Researcher: The target is a J domain-containing protein from Papaver: MEMEIDHYVVLGLPSGERGAKLTDADIKKAYKTKALELHPDKRPDDPNANINFLKLTESYEILKDETQRKILDDRVQRQRQSSKLNAYLHKREGTASLPADIKVRMWLNNMGRF

The starting binder is an antibody Fv: VH: EVQLLESGGGLVQPGGSLRLSCAASGFTVDDYYMNWVRQAPGKGLEWVSSIYPDVDVIYYADSVKGRFTISRDNSKNTLYLQMNSLRAEDTAVYYCAGLGFSKVVEVWGQGTTVTVSS VL: DIQMTQSPSSLSASVGDRVTITCRSSQRISIYLNWYQQKPGKAPKLLIFVASNLLSGVPSRFRGSGSETDFTLTISGLQPEDSATYYCQQMFSYPYTFGGGTKVEIK

Predicted starting complex, target first:
């Protein structure tokens, strides 16, 4: 449940159907903007600055790759439909940022997708 | 196939300069996190410099900062390491390496030898 | 700079043995540690990334474990082709330092 990272959100982009319509140029522009914002030199007091930058770059690599992006877009669409059904049936909506260990596990899943 | 091929090593006097090249094939050098890693004779590995895909976010080891410059030329699909003010302790085999964070891509060249000696 | 201390510096073992190599960091690095194998005259090769994850194509006899400051590479059922030098590397913060290496030889 808390295991899915939305790579569009990592880049500050809309996700779901709107995200799937973004061009490669849109994604590259978002990455460049986020890379400036999250640059470790601008965040000397954040001990995770370097790791967060690596995770940003991983999300960019996924969205840049046609095959990985298609898998993500299909999965995110299925997740949204499942979440709508769960919310309809009686679930309270939780709001939580993804923990760091979930982000690391998603990085590992993508490393094995050849 | 994905390959990296280093060149430009050689014998140089202290204070001299060399430019190492790392030609990529089977992928675009701007697509991956690219690195220079060196290994002095009989010694372990030492990270030297890195550059991120599609952006000029660059890092150097303190031992080479101000003397070495990493760059890439996408039209030639090549990574470079410009080495200035060379010292005896820069003597090593220099490897270029690429790492994909989202894919299982980890590729190294065969290395090029730099010897700094009077 | 984060120092990475490997032990032992070398070891000699027989085919079939269980071999354990340790890597200790001078500061907490969470799980951001890689293991590499290097054979003589060859470039290094990534075996394990982020402490415990085998790269595709790496034999299952290799196992990584640990977190924070103490990490272990284990080879269960050592094979002749595992004769190499093994390096850890932290990727928590720049500079991304390597350990000093552990040379594994077959008796």
């Amino acid at each position: 449940m808390e295991m899915e990272i939305d790579h569009y959100v990592v880049l500050g982009l809309p996700s779901g159907e709107r995200g799937a319509k973004l061009t490669d140029a849109d994604i590259k522009k978002a990455y460049k903007t986020k890379a400036l914002e999250l640059h470790p030199d601008k965040r000397p007091d954040d001990p995770n600055a370097n790791i967060n930058f690596l995770k940003l770059t991983e999300s960019y690599e996924i969205l840049k790759d046609e095959t990985q992006r298609k898998i993500l877009d299909d999965r995110v669409q299925r997740q949204r439909q499942s979440s709508k059904l769960n919310a309809y049936l009686h679930k309270r909506e939780g709001t939580a940022s993804l923990p760091a260990d979930i982000k690391v596990r998603m990085w590992l899943n993508n490393m094995g997708r050849f | 196939e994905v390959q990296l091929l280093e060149s430009g090593g050689g014998l140089v006097q202290p204070g001299g300069s060399l430019r190492l090249s790392c030609a990529a094939s089977g992928f675009t050098v701007d697509d991956y996190y690219m690195n220079w890693v060196r290994q002095a004779p009989g010694k372990g590995l030492e990270w030297v410099s890195s550059i991120y895909p599609d952006v000029d976010v660059i890092y150097y080891a303190d031992s080479v900062k101000g003397r070495f410059t990493i760059s890439r030329d996408n039209s030639k699909n090549t990574l470079y390491l410009q080495m200035n003010s060379l010292r005896a302790e820069d003597t090593a085999v220099y490897y270029c390496a690429g790492l994909g964070f989202s894919k299982v891509v980890e590729v190294w060249g065969q290395g090029t030898t730099v010897t700094v000696s009077s | 700079d984060i120092q990475m201390t490997q032990s032992p510096s070398s070891l000699s073992a027989s085919v079939g043995d269980r071999v354990t190599i340790t890597c200790r960091s001078s500061q907490r690095i969470s799980i951001y540690l890689n293991w590499y194998q290097q054979k003589p005259g060859k470039a290094p090769k990534l075996l394990i990334f982020v402490a415990s994850n085998l790269l595709s194509g790496v034999p299952s006899r290799f196992r990584g474990s640990g977190s924070e400051t103490d990490f272990t590479l284990t080879i269960s059922g050592l094979q002749p082709e595992d004769s190499a030098t093994y390096y850890c590397q932290q990727m928590f913060s720049y500079p991304y330092t390597f350990g000093g290496g552990t040379k594994v030889e077959i008796k």

Where do they meet?

Modeller: The structures and binding effects discussed here are computed predictions, not experimental findings. H: and L: mark the antibody's heavy and light chains, target residues have no prefix, and numbering is sequential along each chain.

The site is mostly helical. In CDR-H2, H:Tyr52 lies against Phe53, Leu54 and Thr57, while H:Asp54 pairs with Lys28 and Lys64. CDR-H3 rests H:Phe101 on the helix from Leu54 to Glu61 and hydrogen-bonds through H:Ser102. The light chain meets Asn50 and Ile51. Each design is compared with its parent, the best so far.

Researcher: What does H:Asp31Ser do?

Modeller: Predicted binding is reduced. This CDR-H1 aspartate forms a salt bridge with Lys64, which a short, neutral serine cannot replace. That is a plausible cause, though the variant has no reliable pose to inspect. The starting design remains the parent.

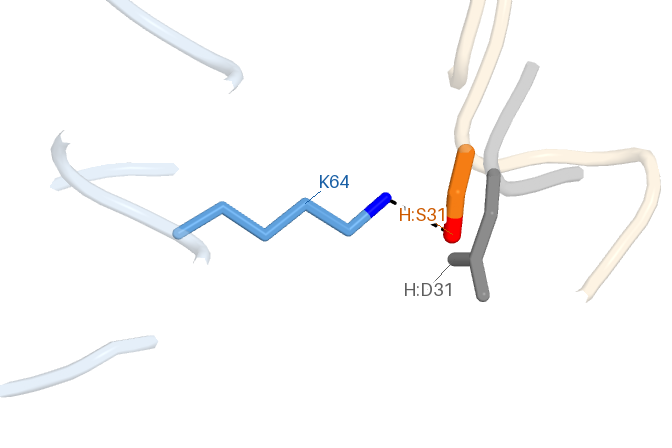
H:Asp31Ser beside Lys64, with the old side chain gray, the new one orange and the target blue. Here and below, any dashes link polar atoms that lie close in one sampled model; some don't hold up in repeat predictions, and the text doesn't count them.

Researcher: And H:Val104Lys, in CDR-H3?

Modeller: This swap is predicted to improve binding, and the design becomes the parent. Valine has no lasting contact with the target, and lysine only grazes Gly112. Elsewhere, H:Pro53 gains a backbone hydrogen bond to Tyr31. A long, charged side chain may suit this spot better, but these small contact changes do not clearly explain the gain.

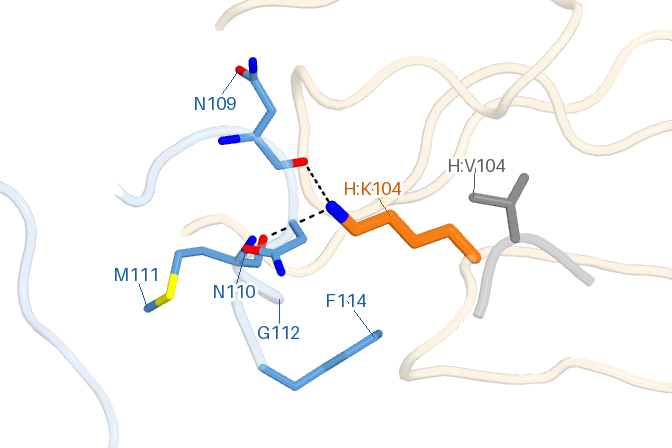
H:Val104Lys with target residues Asn109 to Gly112 and Phe114.

Researcher: How about H:Ser102Ile with L:Asn53Ile?

Modeller: The pair is predicted to be very harmful and is dropped. H:Ser102 hydrogen-bonds to Glu61 and Gln68 and touches Ile62, whereas L:Asn53 in CDR-L2 has no stable contact. The variant cannot be placed with confidence. Losing the serine hydroxyl seems the likelier cause, but the swaps are not separated.

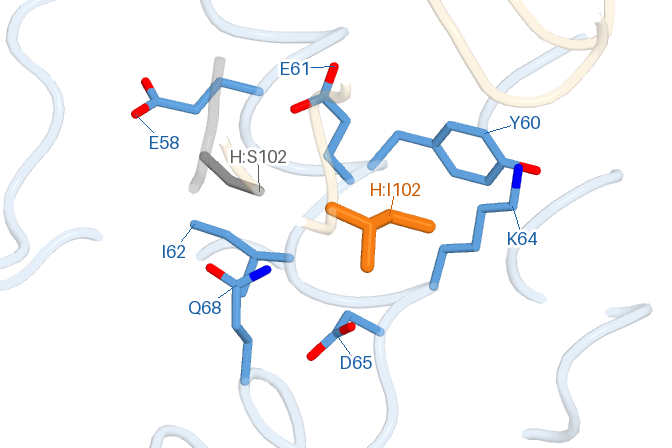
H:Ser102Ile laid onto the parent's pose, near Glu61, Ile62 and Gln68.

Researcher: What comes of H:Asp54Glu with L:Phe92Tyr?

Modeller: Predicted binding is essentially unchanged, so the parent stays. The longer glutamate keeps the salt bridges to Lys28 and Lys64 and the hydrogen bond to Tyr60. In CDR-L3, tyrosine preserves the contact with Ile51 and the backbone hydrogen bond to Asn50. H:Asp31 adds a backbone hydrogen bond to Lys64, but overall, similar chemistry appears to do the same job.

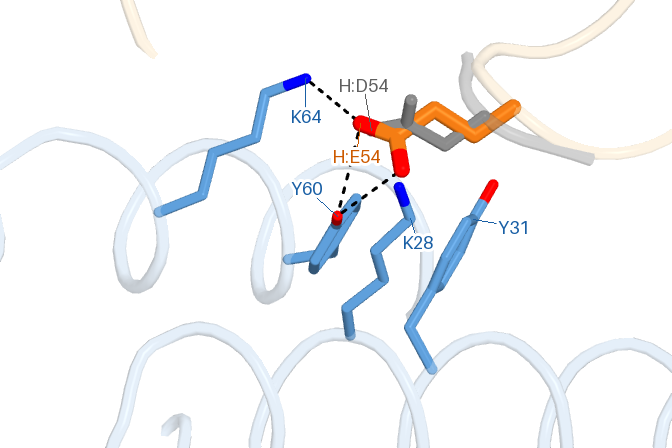
H:Asp54Glu among Lys28, Tyr31, Tyr60 and Lys64.

Researcher: Suppose H:Tyr59Arg, H:Ser102Tyr, L:Tyr32Pro and L:Phe92Leu come together?

Modeller: They are predicted to impair binding severely, and none is kept. The design removes aromatic rings that rest on Pro40, Ile51 and Phe114, and puts a bulky ring in place of the serine beside Glu61. Proline may also distort CDR-L1. No dependable pose emerges, and no single swap can be blamed.

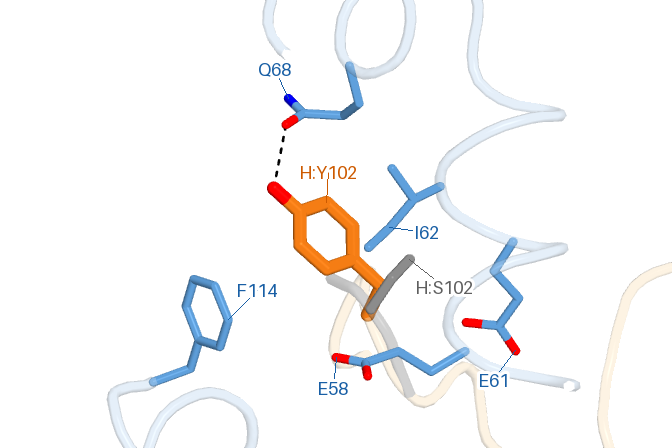
H:Ser102Tyr with Glu58, Glu61, Ile62, Gln68 and Phe114.

Researcher: What about L:Met91Leu alone?

Modeller: It is predicted to be harmful, so methionine stays. In the parent, this CDR-L3 residue makes a backbone hydrogen bond to Asn50. Leucine loses that bond and only brushes Ile51 and Leu54. Perhaps its branched shape shifts the loop without offering enough packing in return.

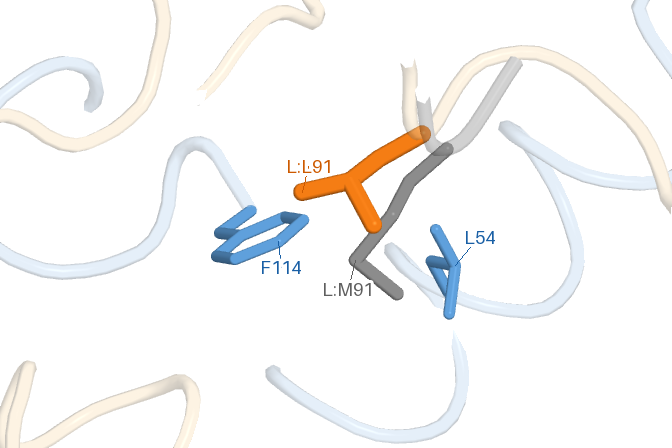
L:Met91Leu near Leu54 and Phe114.

Researcher: And H:Pro53Thr with H:Val55Asp, both in CDR-H2?

Modeller: Predicted binding is greatly reduced, and the parent stands. The proline lies on Thr57 and has the backbone bond to Tyr31, while the valine rests against Tyr31 and Lys32. Threonine could loosen the loop, and aspartate puts a charge where a nonpolar group sits. Both ideas are inferences, as the variant's pose is uncertain.

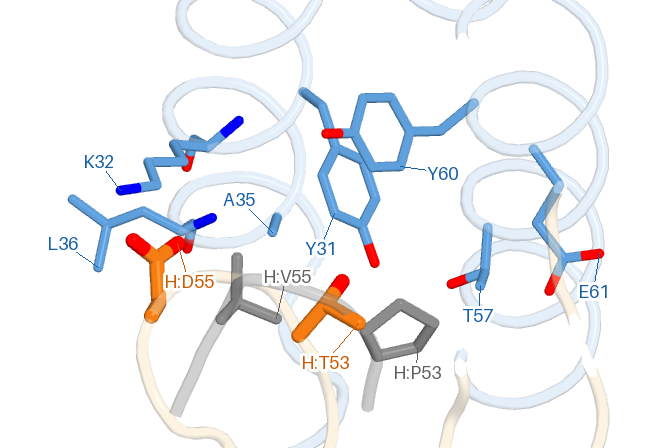
H:Pro53Thr and H:Val55Asp laid onto the parent's pose, near Tyr31, Lys32 and Thr57.

Researcher: How does H:Pro53Val fare with H:Ser102Tyr?

Modeller: This combination is predicted to be strongly harmful and is set aside. Valine lacks proline's backbone constraint beside Tyr31 and Thr57, and tyrosine cannot put its hydroxyl where serine meets Glu61 and Gln68. Either could matter, and there is no trustworthy pose to distinguish them.

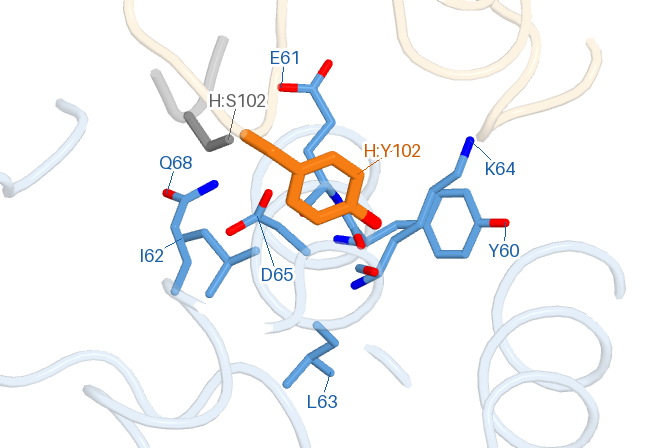
H:Ser102Tyr overlaid on the parent's pose, with Glu61, Ile62, Asp65 and Gln68.

Researcher: What happens with H:Val57Glu, H:Leu99Pro, H:Ser102Arg and L:Phe92Trp?

Modeller: Predicted binding is sharply reduced, so the parent is retained. A charge replaces the valine lying on His39 and Phe53, proline enters CDR-H3 where leucine skims Glu61, and larger side chains arrive beside Glu61 and Ile51. Arginine might seem a natural partner for Glu61, but the design has no convincing pose, and the individual effects are unknown.

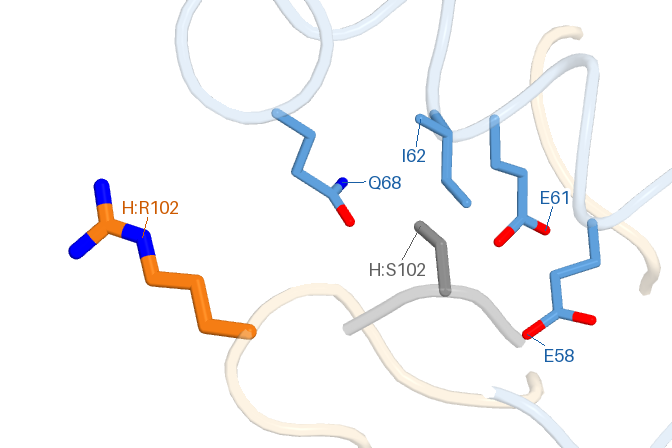
H:Ser102Arg placed on the parent's pose, with Glu58, Glu61, Ile62 and Gln68.

Researcher: What about H:Asp30Asn with H:Phe101Leu?

Modeller: Together they are predicted to be helpful, and both carry forward. Position H:30 in CDR-H1 only grazes Lys64 either way. Leucine keeps phenylalanine's contacts with Leu54, Thr57, Glu58 and Glu61, including the backbone hydrogen bond, and adds Phe114. L:Met91 also reaches Phe114, and L:Phe92 reaches Pro47, while H:Pro53 loses its bond to Tyr31 and H:Lys103 leaves Gln68. The smaller leucine may let Phe114 settle between the chains, though neither swap is isolated.

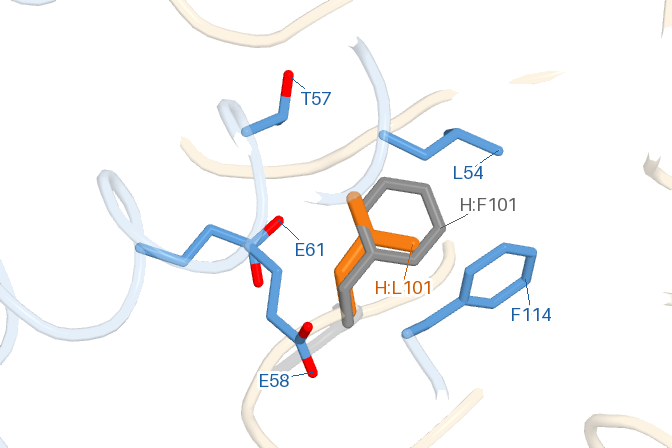
H:Phe101Leu among Leu54, Thr57, Glu58, Glu61 and Phe114.

Researcher: And H:Asp54Glu, H:Gly100Ile, L:Asn53Arg and L:Met91Phe together?

Modeller: Predicted binding is improved, making this the parent. L:Phe91 gives up the backbone bond to Asn50 but lies against Ile51 and Leu54 as well as Phe114. L:Arg53 hydrogen-bonds to the Phe114 backbone, where asparagine only skims Arg113. H:Ile100, like glycine, hardly meets Glu61. H:Glu54 keeps the Tyr60 bond and adds contact with Tyr31, but loses the salt bridges.

Elsewhere, H:Tyr32 meets Glu61, H:Pro53 meets Tyr31, and H:Val55 trades Tyr31 for Ala35. H:Ser102 packs less against Glu61, and H:Lys103 loses its salt bridge to Asp65. Fuller nonpolar packing may outweigh the lost charge pairs, but the credit belongs to the whole set.

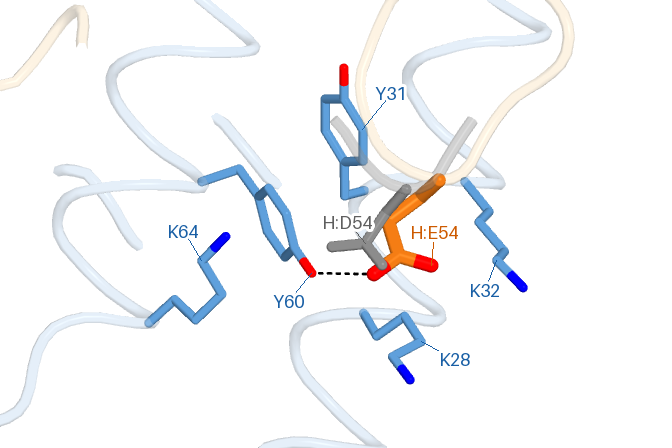
H:Asp54Glu with Lys28, Tyr31, Lys32, Tyr60 and Lys64.

Researcher: What does H:Tyr33Leu do in CDR-H1?

Modeller: It is predicted to be harmless but brings no gain, so tyrosine stays. The ring rests on Leu54, which leucine scarcely reaches. H:Leu101 also loses its packing against Glu61, while L:Phe91 and L:Phe92 gain backbone hydrogen bonds to Asn50. These shifts may roughly cancel.

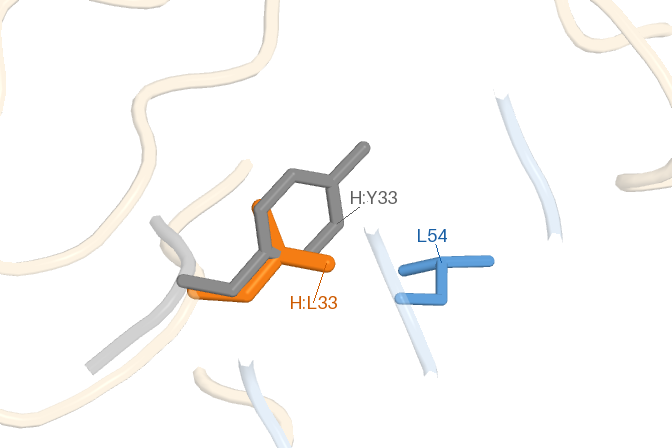
H:Tyr33Leu beside Leu54.

Researcher: How about H:Tyr52Phe with L:Ser93Asn?

Modeller: The pair is predicted to impair binding and is not kept. Phenylalanine still covers Phe53, Leu54 and Thr57, and the CDR-L3 asparagine turns a faint contact with Asn50 into a hydrogen bond. The contacts therefore do not explain the loss.

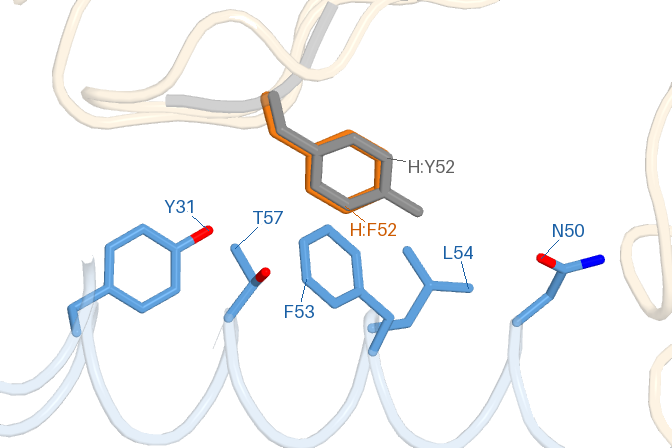
H:Tyr52Phe with Tyr31, Asn50, Phe53, Leu54 and Thr57.

Researcher: What follows from H:Ser102Tyr with L:Tyr32Gln?

Modeller: Predicted binding is reduced, and the parent holds. H:Tyr102 keeps the backbone bond to Glu61 and hydrogen-bonds to Asp65, but serine's side-chain bonds to Glu61 and Gln68 give way to packing. L:Gln32 retains Ile51 and loses Phe114. L:Phe92 exchanges its Ile51 contact for a backbone bond to Asn50, and H:Tyr59 reaches Asp41. Tyrosine can thus fit at H:102, but the new contacts seem not to repay what the two swaps remove.

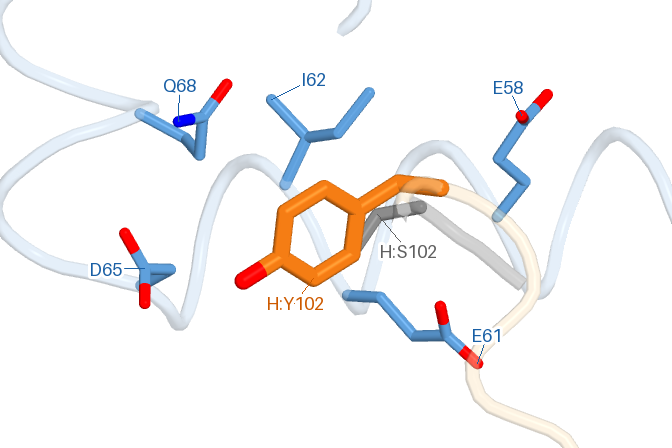
H:Ser102Tyr among Glu58, Glu61, Ile62, Asp65 and Gln68.

Researcher: And H:Glu54Trp?

Modeller: That swap is predicted to be very harmful, so glutamate stays. Tryptophan still touches Lys28 and hydrogen-bonds to Tyr60, exchanging Tyr31 for Lys32. CDR-H1 gains hydrogen bonds to Tyr60 and Lys64, but L:Tyr32 loses Phe114 and L:Phe92 loses Ile51. The nearby lysines probably favor an acid even without a steady salt bridge, and the large ring may shift the antibody enough to disturb the light chain's contacts.

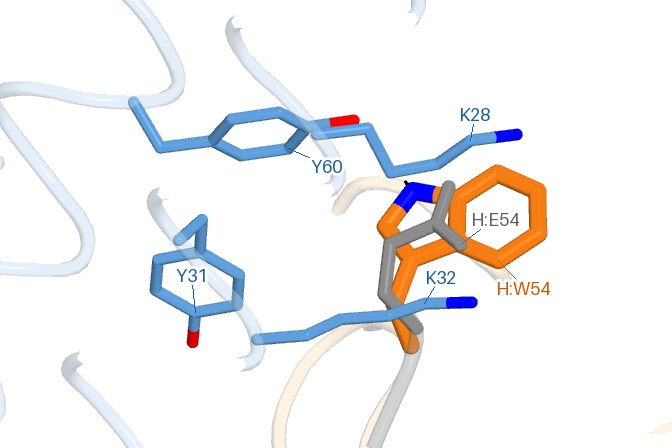
H:Glu54Trp with Lys28, Tyr31, Lys32 and Tyr60.

Researcher: Which design is best overall?

Modeller: The one carrying H:Asp30Asn, H:Asp54Glu, H:Gly100Ile, H:Phe101Leu, H:Val104Lys, L:Asn53Arg and L:Met91Phe: VH: EVQLLESGGGLVQPGGSLRLSCAASGFTVNDYYMNWVRQAPGKGLEWVSSIYPEVDVIYYADSVKGRFTISRDNSKNTLYLQMNSLRAEDTAVYYCAGLILSKKVEVWGQGTTVTVSS VL: DIQMTQSPSSLSASVGDRVTITCRSSQRISIYLNWYQQKPGKAPKLLIFVASRLLSGVPSRFRGSGSETDFTLTISGLQPEDSATYYCQQFFSYPYTFGGGTKVEIK

Its predicted binding is greatly improved over the start, and its interface is modelled with moderate confidence.

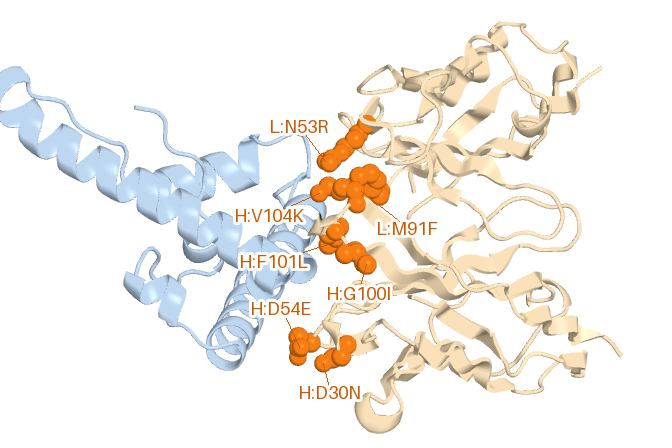
The final complex, with the target pale blue, the binder pale orange and side chains that differ from the start as orange spheres.

Researcher: So what does this target want from a binder?

Modeller: The predictions favor nonpolar cover over Ile51, Phe53, Leu54, Thr57 and Phe114, supplied by leucine at H:101 and aromatic rings at H:52, L:32, L:91 and L:92. Compact H:Pro53, H:Val55 and H:Val57 extend that cover toward Tyr31, Ala35 and His39.

Around it, they favor acids at H:31 and H:54, near Lys64 and Lys28, and a small hydroxyl at H:102 for Glu61 and Gln68. H:Lys104 ends up pairing with Glu58 and touching Phe114, whose backbone bonds to L:Arg53. Single swaps support the choices at H:31, H:54 and H:104, while the case for H:Ser102 rests on combinations.

They argue against removing those acids, placing a bulky ring at H:54, or using leucine at L:91. More tentatively, they disfavor enlarging H:Ser102, replacing H:Pro53 or L:Tyr32, putting acids in place of the CDR-H2 valines, and adding prolines to the contact loops.